The target is a LysR family transcriptional regulator from Vibrio, and the binder is a nanobody whose residues are numbered sequentially along the chain shown.

Target sequence: MRKLVPLKSIYAFVAVAESGSMTEAAQILSVSHSAVSQAIKSLESQVYKPLFDRIGRQVQLNADGKKYYRKVAPALEQIVDAKEAL

Starting binder sequence: DVQLVESGGGSVQAGGSLRLSCAASGRNIETYTMAWFRQAPGKEREFVVAINWATGTTSYADSVKGRFTISVDNAKDTVYLQMNSLKPEDTAVYYCAALNGILGPSGSVDYWGLGTQVTVSS

In silico complex, binder last:
């Protein structure tokens, strides 16, 4: 059986990638900063790779993060859009 | 933050072609939907075309379908708009735009370029 990544970790990953900030991602998701940070740490431990770099004050996708975003973004878009297809 | 710089505008005869470029710089540009809008004199700014950078999903206004093609070049962080079979009604200032990613408010433009003029003569 494949090991499942929690969907909330995928939301946190995408929100951080799109905002460049843990604080802004927390606002987007209506959760605490610590909840976002823990979700990212959990995701990185589950994929066995860091997905972000710190560049000055910004949080940026590293090479593995870009690869992961390209895989998960189409899937998440379909999930988000699913209610509009009803 | 993201900066957008358009180029490639100019004057052309009807039936001609132009290729617009939008050079994007900033953090995580791959997470945006990139779009072109245009504004003709005396008219409201209107949507032309969009491409989601990560997924490749495109959307075209009916007035440009079959004539315009949008693409991205990841190596150069650049979005292109190939405009073929140009008509006088395509005359406008063309703006590059970066829209929210998947989790942001739908249809919201985060960043605009300064625009590039396209003029199509009869």
């Amino acid at each position: 059986m494949r090991k499942l990544v929690p969907l909330k970790s995928i939301y946190a990953f995408v929100a951080v990638a799109e905002s460049g900030s843990m604080t802004e991602a927390a606002q987007i998701l209506s959760v605490s900063h610590s909840a976002v940070s823990q979700a990212i740490k959990s995701l990185e431990s589950q994929v066995y790779k860091p997905l972000f770099d710190r560049i000055g004050r910004q949080v940026q996708l590293n090479a593995d993060g870009k690869k992961y975003y390209r895989k998960v973004a189409p899937a998440l878009e379909q999930i988000v859009d699913a209610k509009e297809a009803l | 933050d993201v900066q957008l710089v358009e180029s490639g505008g100019g004057s052309v005869q009807a039936g001609g072609s132009l290729r617009l470029s939008c050079a994007a710089s900033g953090r995580n540009i791959e997470t945006y939907t990139m779009a072109w809008f245009r504004q003709a004199p005396g008219k409201e700014r209107e949507f032309v075309v969009a491409i989601n950078w990560a997924t490749g999903t495109t959307s075209y206004a009916d007035s440009v379908k079959g004539r315009f093609t949008i693409s991205v070049d990841n190596a150069k962080d650049t979005v292109y708009l190939q405009m073929n079979s140009l008509k006088p009604e395509d005359t406008a200032v063309y703006y590059c735009a970066a829209l929210n990613g998947i989790l942001g408010p739908s249809g919201s433009v985060d960043y605009w370029g300064l625009g590039t003029q396209v003029t199509v003569s009869s």

The structures and binding effects discussed here were computed, not measured, and experiments might show something different.

## Design 1: G101Y

The starting sequence served as the first working design, and one change was made to it, G101Y in the CDR3 loop. Following G101Y, this binder was predicted to bind the target more weakly, so the starting sequence was kept. Gly101, which has no side chain beyond a hydrogen, had only brushed the target's Glu18. With Tyr101 the model could not settle on a placement against the target. A large ring may have needed room that the loop, as it then stood, did not offer.

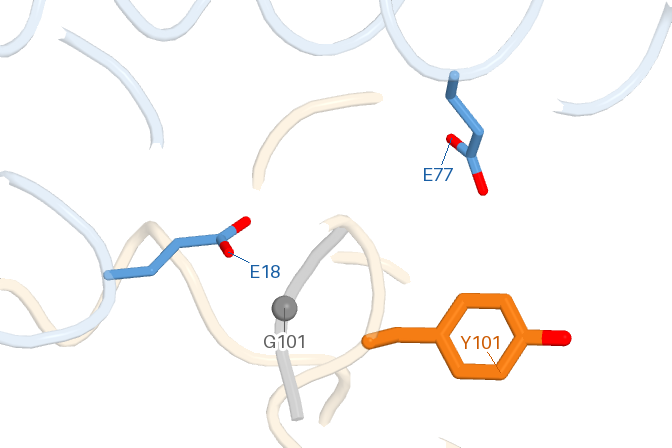
Close-up of G101Y, with the old side chain in gray, the new one in orange, and the target's Glu18 and Glu77 in blue. Throughout, dashed lines are the polar contacts of just the one model drawn; only those that persist from model to model count as bonds in the text.

## Design 2: L99E and G101Q

Two CDR3 changes were made together, L99E and G101Q. The model suggested that the pair left affinity for the target lower than before, and the working design stayed as it was. Leu99 had made no steady contact with the target, and Gly101 had only grazed Glu18. Neither new side chain was given a reliable position. Exchanging a nonpolar leucine for a charged glutamate may have unsettled the loop, but the glutamine arrived with it, so the blame cannot be assigned.

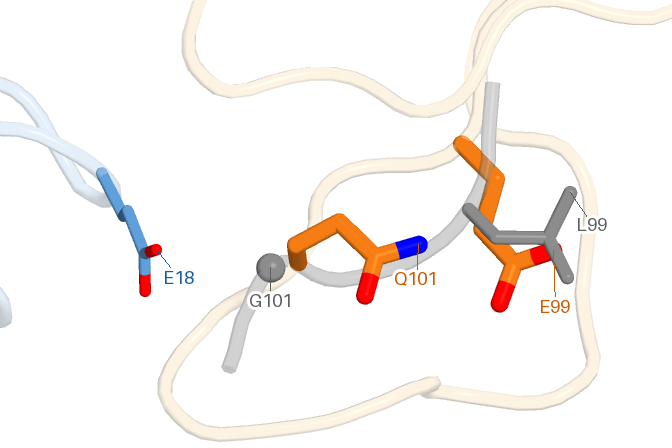
Close-up of L99E and G101Q in the binder, with the target's Glu18.

## Design 3: T31P and L103I

This design joined T31P in CDR1 to L103I in CDR3. It was likely a poorer binder than the working design, by the model's estimate, and was set aside. Thr31 had packed against the target's Ala17, Glu18 and Tyr69. Leu103 had sat against Tyr11, Val14 and Ala15, while its backbone hydrogen-bonded to Glu18. No dependable arrangement was predicted for either replacement. Proline is rigid and may have bent CDR1 out of shape, though the leucine's replacement could equally have mattered.

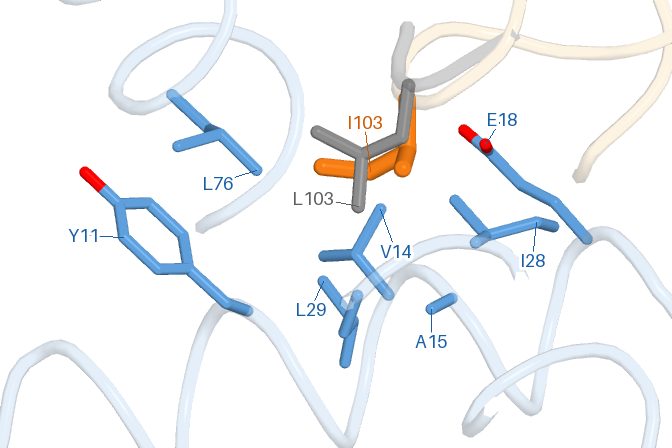
Close-up of L103I in the binder, with target residues Tyr11, Val14, Ala15, Glu18, Ile28, Leu29 and Leu76.

## Design 4: R27T and E30Q

Both changes fell in CDR1: R27T and E30Q. Predicted engagement of the target by the R27T, E30Q variant intensified greatly, and it became the working design.

The Arg27 side chain had hydrogen-bonded to the backbone of the target's Glu18 and Ser19 and packed on Ser19, Gly20, Gln58 and Gln60. Thr27 kept a smaller foothold, a hydrogen bond and packing at Gln58. Glu30 had lain against Lys66, whereas Gln30 merely grazed Tyr69. Elsewhere, the Asn28 side chain gained a hydrogen bond to the backbone of Val59, and Thr55 packed on Glu77. A small, uncharged polar side chain may simply suit the polar surface around Gln58 better than a long charged one. The two changes were never separated, so the credit is shared.

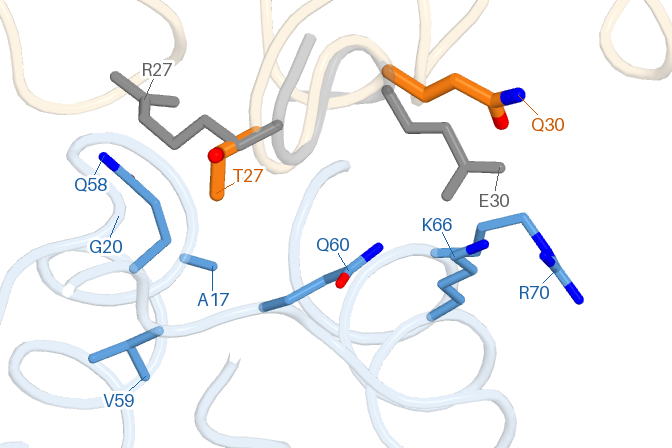
Close-up of R27T and E30Q in the binder, with target residues Ala17, Gly20, Gln58, Val59, Gln60, Lys66 and Arg70.

## Design 5: N52H and I102V

N52H in CDR2 was paired with I102V in CDR3. Following these changes, the binder was predicted to bind the target more weakly, and the working design from R27T and E30Q remained in place. Val102 held everything Ile102 had held: packing on the target's Ala73, Leu76 and Glu77, and a backbone hydrogen bond to Glu18. At position 52, a light touch on Glu77 became a light touch on Tyr69. The visible loss was next door, where Thr55 gave up its packing on Ala73 and Glu77 and its hydrogen bond to Glu77. That loss may account for the decline, though which change caused it is unclear.

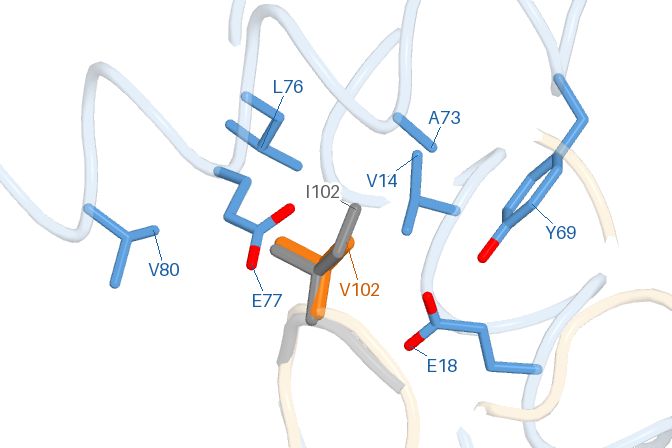
Close-up of I102V in the binder, with target residues Val14, Glu18, Tyr69, Ala73, Leu76, Glu77 and Val80.

## Design 6: G101Y and L103F

G101Y returned, this time on the newer CDR1 and alongside L103F. The model suggested that the pair left affinity for the target higher than before, and the design was carried forward.

Tyr101 now found a place, packing on the target's Ala73 and Glu77 and hydrogen-bonding to Glu77. Phe103 kept leucine's packing on Val14, Ala15 and Leu76, extended it to Ile28 and Leu29, and retained the backbone hydrogen bond to Glu18. Ile102 also packed on Val14 and Glu18. In exchange, Thr31 lost its packing on Glu18, and Thr55 lost Ala73 and its hydrogen bond to Glu77. A flat, nonpolar ring plausibly fills this greasy helical groove better than leucine does. Because the setting differed from that of the first design, the partner change and the new CDR1 may both have helped Tyr101 fit.

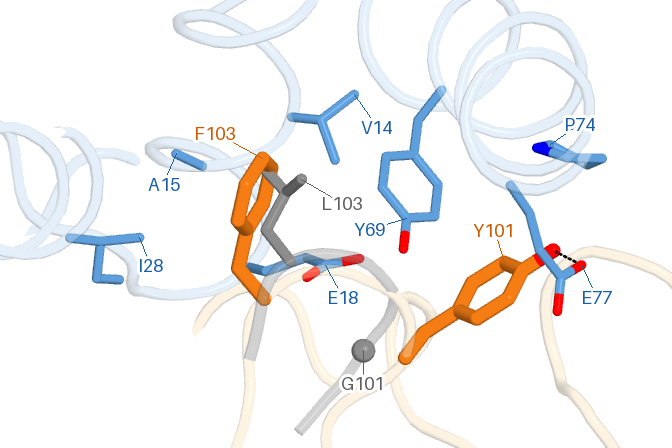
Close-up of G101Y and L103F in the binder, with target residues Val14, Ala15, Glu18, Ile28, Tyr69, Pro74 and Glu77.

## Design 7: Y101N and F103Y

The same two CDR3 positions were changed again, to Y101N and F103Y. The result was likely a much poorer binder than the working design, according to the model, and it was not kept. Tyr103 preserved all of phenylalanine's packing and its backbone hydrogen bond to Glu18, and its side chain added a hydrogen bond to the backbone of the target's Tyr11. Asn101, however, traded the packing on Ala73 and Glu77 and the hydrogen bond to Glu77 for a single hydrogen bond to Tyr69. Losing the aromatic ring at 101 is a reasonable suspect, but the tyrosine at 103 cannot be cleared.

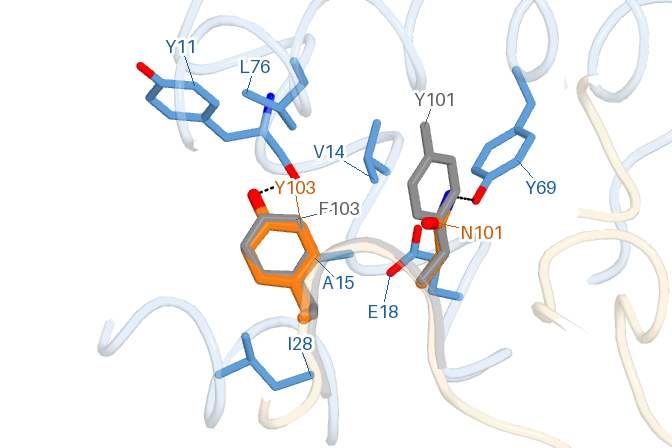
Close-up of Y101N and F103Y in the binder, with target residues Tyr11, Val14, Ala15, Glu18, Ile28, Tyr69 and Leu76.

## Design 8: T27L and A54M

T27L in CDR1 came together with A54M in CDR2. Predicted engagement of the target by this variant waned sharply, and the working design was retained. Thr27 had hydrogen-bonded to and packed on the target's Gln58, and Ala54 had rested on Tyr69. The model gave no trustworthy position for either new side chain. Leucine cannot hydrogen-bond to Gln58 through its side chain, which may be part of the trouble. The bulkier methionine is another candidate.

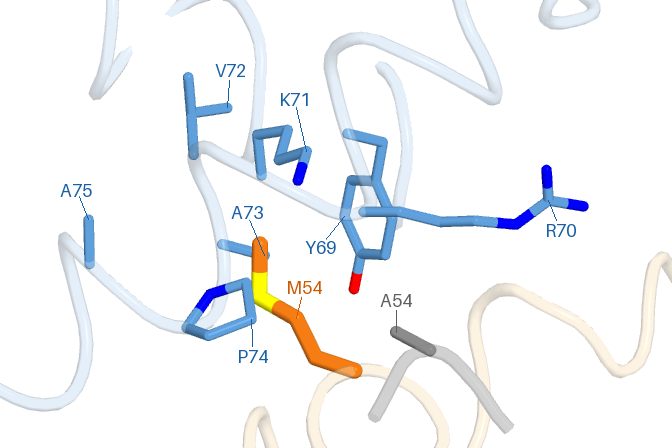
Close-up of A54M, laid onto the earlier design's pose, with target residues Tyr69, Arg70, Lys71, Val72, Ala73, Pro74 and Ala75.

## Design 9: T55N and N100T

This design combined T55N in CDR2 with N100T in CDR3. Following these changes, the binder was predicted to bind the target about as strongly as before, so nothing new was adopted. Thr55 had packed on the target's Pro74, while Asn55 made only passing contact with Pro74 and Glu77. Thr100 moved the other way, packing on Glu18 where Asn100 had hardly met it. A small loss and a small gain may have canceled out.

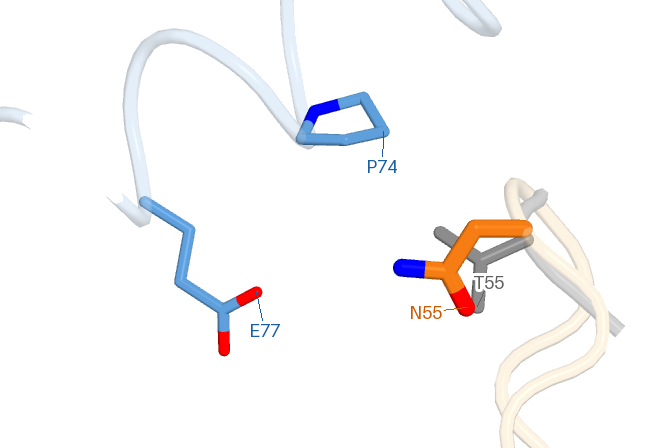
Close-up of T55N in the binder, with the target's Pro74 and Glu77.

## Design 10: D110A

One change was made near the end of CDR3, D110A. The model suggested that D110A left affinity for the target higher than before, and this design became the new working design. Neither Asp110 nor Ala110 made steady contact with the target. The one recorded difference lay in CDR1, where Thr31 regained its packing on the target's Glu18. Removing a negative charge might have eased the loop into place, but the contacts do not really explain the gain.

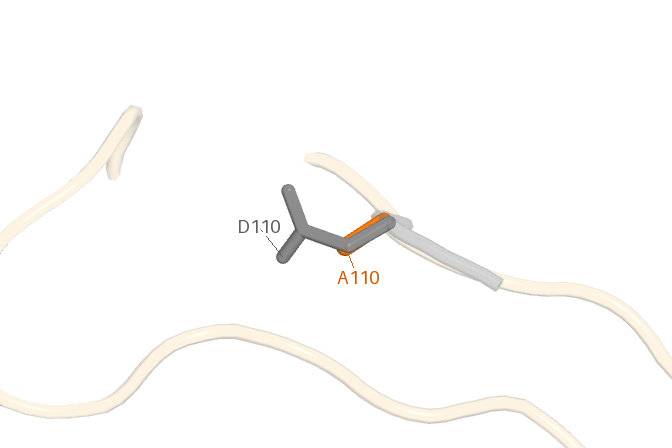
Close-up of D110A in the binder, where no target residue is close enough to be drawn.

## Design 11: N52K

A single CDR2 change, N52K, was tested next. The design was likely on par with the working design, by prediction, and was not adopted. Asn52 had made no steady contact with the target, whereas Lys52 formed a salt bridge with Glu77. The pairing of opposite charges is sensible chemistry, yet it brought no predicted benefit. Charged groups must give up some of their water to pair, and that cost may offset the attraction.

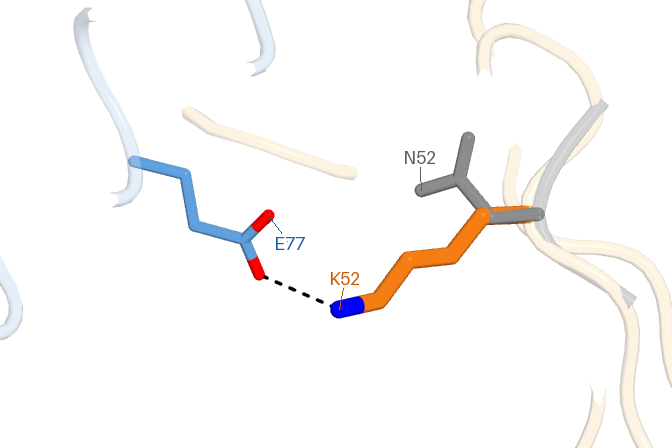
Close-up of N52K in the binder, with the target's Glu77.

## Design 12: Y101R and F103Y

Y101R was introduced with F103Y in CDR3. Predicted engagement of the target by this variant waned severely, and the working design stood. Tyr103 again kept phenylalanine's contacts and added its side chain's hydrogen bond to the backbone of the target's Tyr11. Arg101 left Ala73 and Glu77, turning instead to Glu18, where it packed and its side chain hydrogen-bonded to the backbone. Thr31 lost Glu18, and Ile102 lost Val14 and Glu18. As with asparagine, the ring's packing at 101 was gone, which may matter more than the new polar bonds. Tyr103 was present both times, so it remains a suspect too.

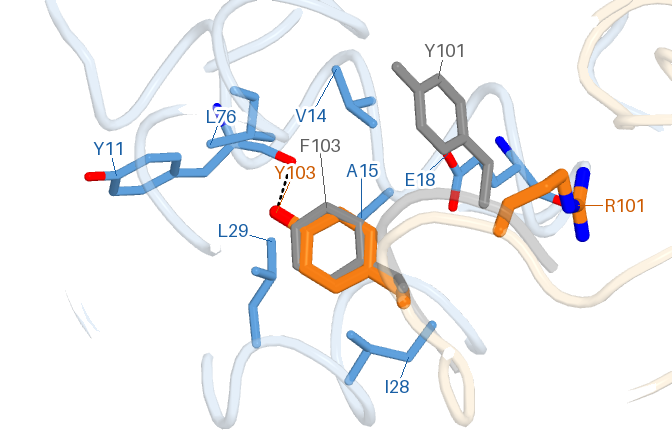
Close-up of Y101R and F103Y in the binder, with target residues Tyr11, Val14, Ala15, Glu18, Ile28, Leu29 and Leu76.

## Design 13: I29V and N52K

I29V in CDR1 was added to N52K. Following these changes, the binder was predicted to bind the target as strongly as before, and the working design was unchanged. Lys52 formed its salt bridge with the target's Glu77 once more. Residue 29 made no steady contact as either isoleucine or valine, though nearby Thr27 picked up packing on Gln60. Valine is only slightly smaller than isoleucine, so a muted effect is unsurprising.

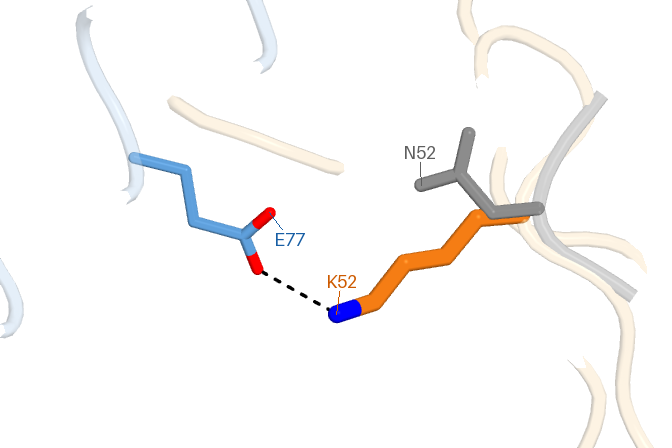
Close-up of N52K in the binder, with the target's Glu77.

## Design 14: N52K and N100S

Here N52K was accompanied by N100S in CDR3. The model suggested that the pair left affinity for the target where it was, and neither change was carried forward. The salt bridge from Lys52 to the target's Glu77 appeared again. Position 100 had no steady contact before or after. Swapping one small polar residue for another at a spot that does little for the interface would be expected to change little.

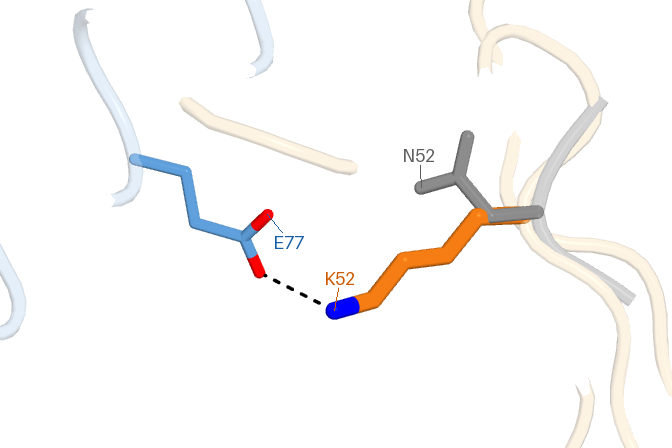
Close-up of N52K in the binder, with the target's Glu77.

## Design 15: N52K and T57R

This design placed two positively charged residues in CDR2, through N52K and T57R. It was likely on par with the working design, as predicted, and was not taken up. Lys52 paired with the target's Glu77, while Arg57, like Thr57 before it, found no steady partner. Phe103 gained packing on Tyr11. With Glu77 already engaged by the lysine, the arginine may have had no opposite charge left to meet.

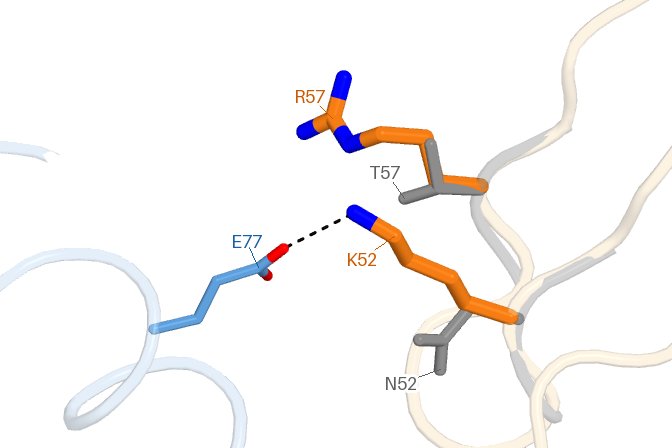
Close-up of N52K and T57R in the binder, with the target's Glu77.

## Design 16: A54K and Y101F

A54K in CDR2 was combined with Y101F in CDR3. Predicted engagement of the target by this variant waned drastically, and the working design was kept. Ala54 had packed on the target's Tyr69, and Tyr101 had packed on Ala73 and Glu77 with a hydrogen bond to Glu77. Neither replacement could be placed with any certainty. Phenylalanine keeps the ring but cannot make that hydrogen bond. Lysine is far longer than alanine and may have crowded the Tyr69 side, as methionine might have done earlier.

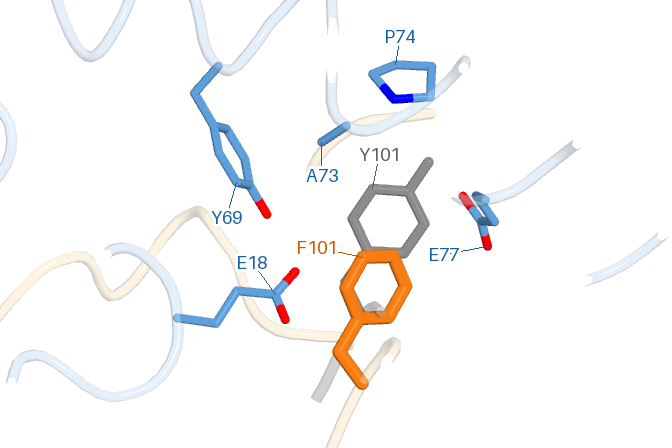
Close-up of Y101F in the binder, with target residues Glu18, Tyr69, Ala73, Pro74 and Glu77.

## Design 17: T33V

A lone CDR1 change, T33V, followed. With T33V, the binder was predicted to bind the target as strongly as before, and the working design did not move. Neither Thr33 nor Val33 made steady contact with the target. The two side chains are nearly the same size, and the lost hydroxyl had no partner on the target, which fits the flat result.

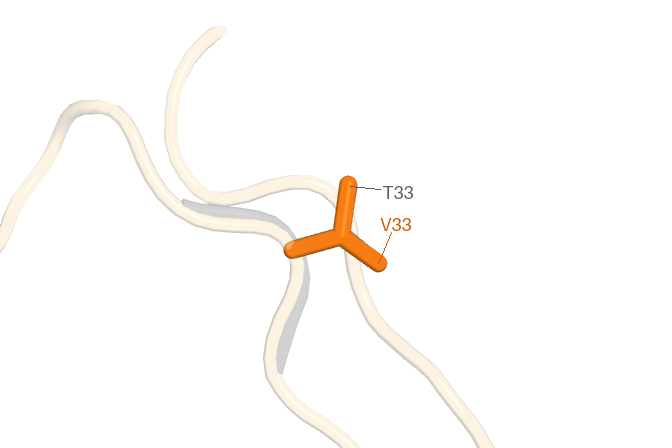
Close-up of T33V in the binder, where no target residue is close enough to be drawn.

## Design 18: T27H and F103W

T27H in CDR1 was paired with F103W in CDR3. The model suggested that these changes left affinity for the target much lower than before, and they were dropped. Thr27 had bonded to and packed on the target's Gln58. Phe103 had filled the space against Val14, Ala15, Ile28, Leu29 and Leu76. Both new side chains were left without a believable position. Each is larger than the one it replaced, and either could have been too big for its site.

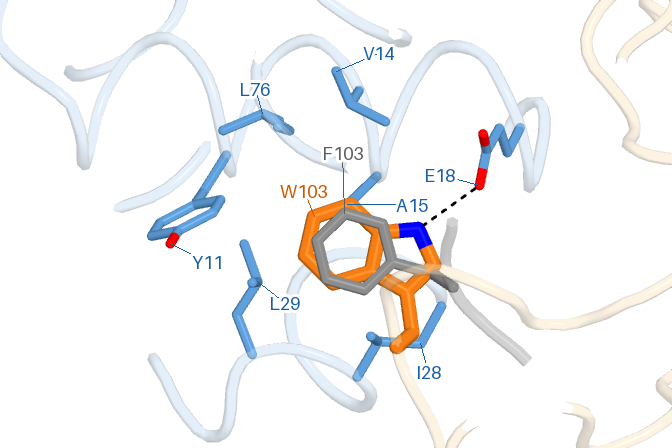
Close-up of F103W in the binder, with target residues Tyr11, Val14, Ala15, Glu18, Ile28, Leu29 and Leu76.

## Design 19: T57R

T57R was then made on its own in CDR2. The design was likely on par with the working design, the model indicated, and was not adopted. Without a lysine at 52, Arg57 did form a salt bridge with the target's Glu77, and Phe103 gained packing on Tyr11. Even so, the prediction did not improve. As with Lys52, the cost of stripping water from the charges may have consumed the benefit.

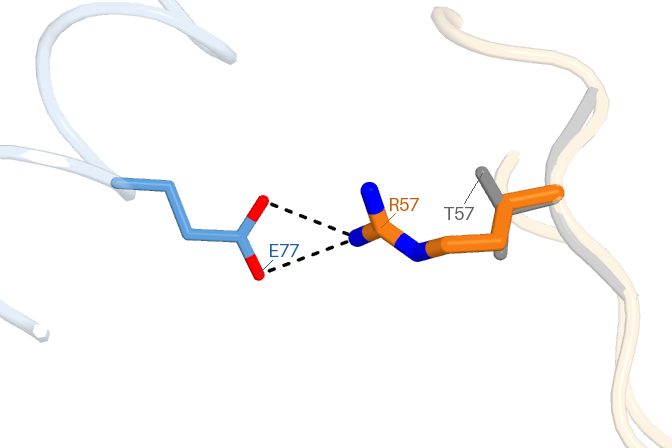
Close-up of T57R in the binder, with the target's Glu77.

## What this target wants from a binder

The best design overall was the one completed by D110A, carrying R27T, E30Q, G101Y, L103F and D110A. It was predicted to bind far more strongly than the starting sequence.

Final binder sequence: DVQLVESGGGSVQAGGSLRLSCAASGTNIQTYTMAWFRQAPGKEREFVVAINWATGTTSYADSVKGRFTISVDNAKDTVYLQMNSLKPEDTAVYYCAALNYIFGPSGSVAYWGLGTQVTVSS

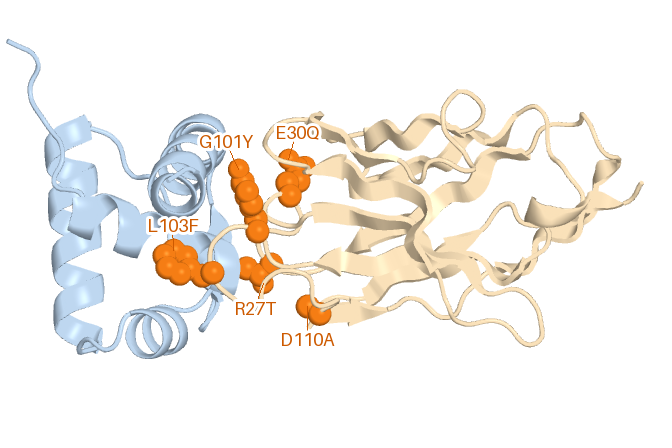
The whole final complex, with the target in pale blue, the binder in pale orange, and the side chains that differ from the start as orange spheres.

The predictions favored a CDR3 that presses nonpolar and aromatic side chains onto the target's helices. Position 103 carried much of this, with phenylalanine against Val14, Ala15, Ile28, Leu29 and Leu76. Tyrosine and tryptophan there appeared only in designs that fared far worse, always beside another change, so caution is wiser than a ban. Ile102 added packing and a backbone hydrogen bond to Glu18. At 101, tyrosine worked once phenylalanine and the new CDR1 were present, reaching Ala73 and Glu77. It failed alone in the starting sequence, a reminder that a side chain's value depends on its surroundings.

In CDR1, the predictions favored a small polar residue at 27, beside Gln58, over arginine, leucine or histidine, although every comparison included a second change. Asn28 held the backbone of Ala17, Val59 and Leu61 through its side chain and was never altered. Thr31 bridged Ala17, Glu18 and Tyr69, and proline there came with a loss. In CDR2, a small residue at 54 looked safest against Tyr69, since both longer replacements accompanied large losses.

New salt bridges to Glu77 from 52 or 57 were chemically sensible but brought no predicted gain. Alanine at 110 helped without touching the target, for reasons the contacts leave open. The predictions therefore favor good packing in the groove and compact polar contacts at its edge over simply adding charge.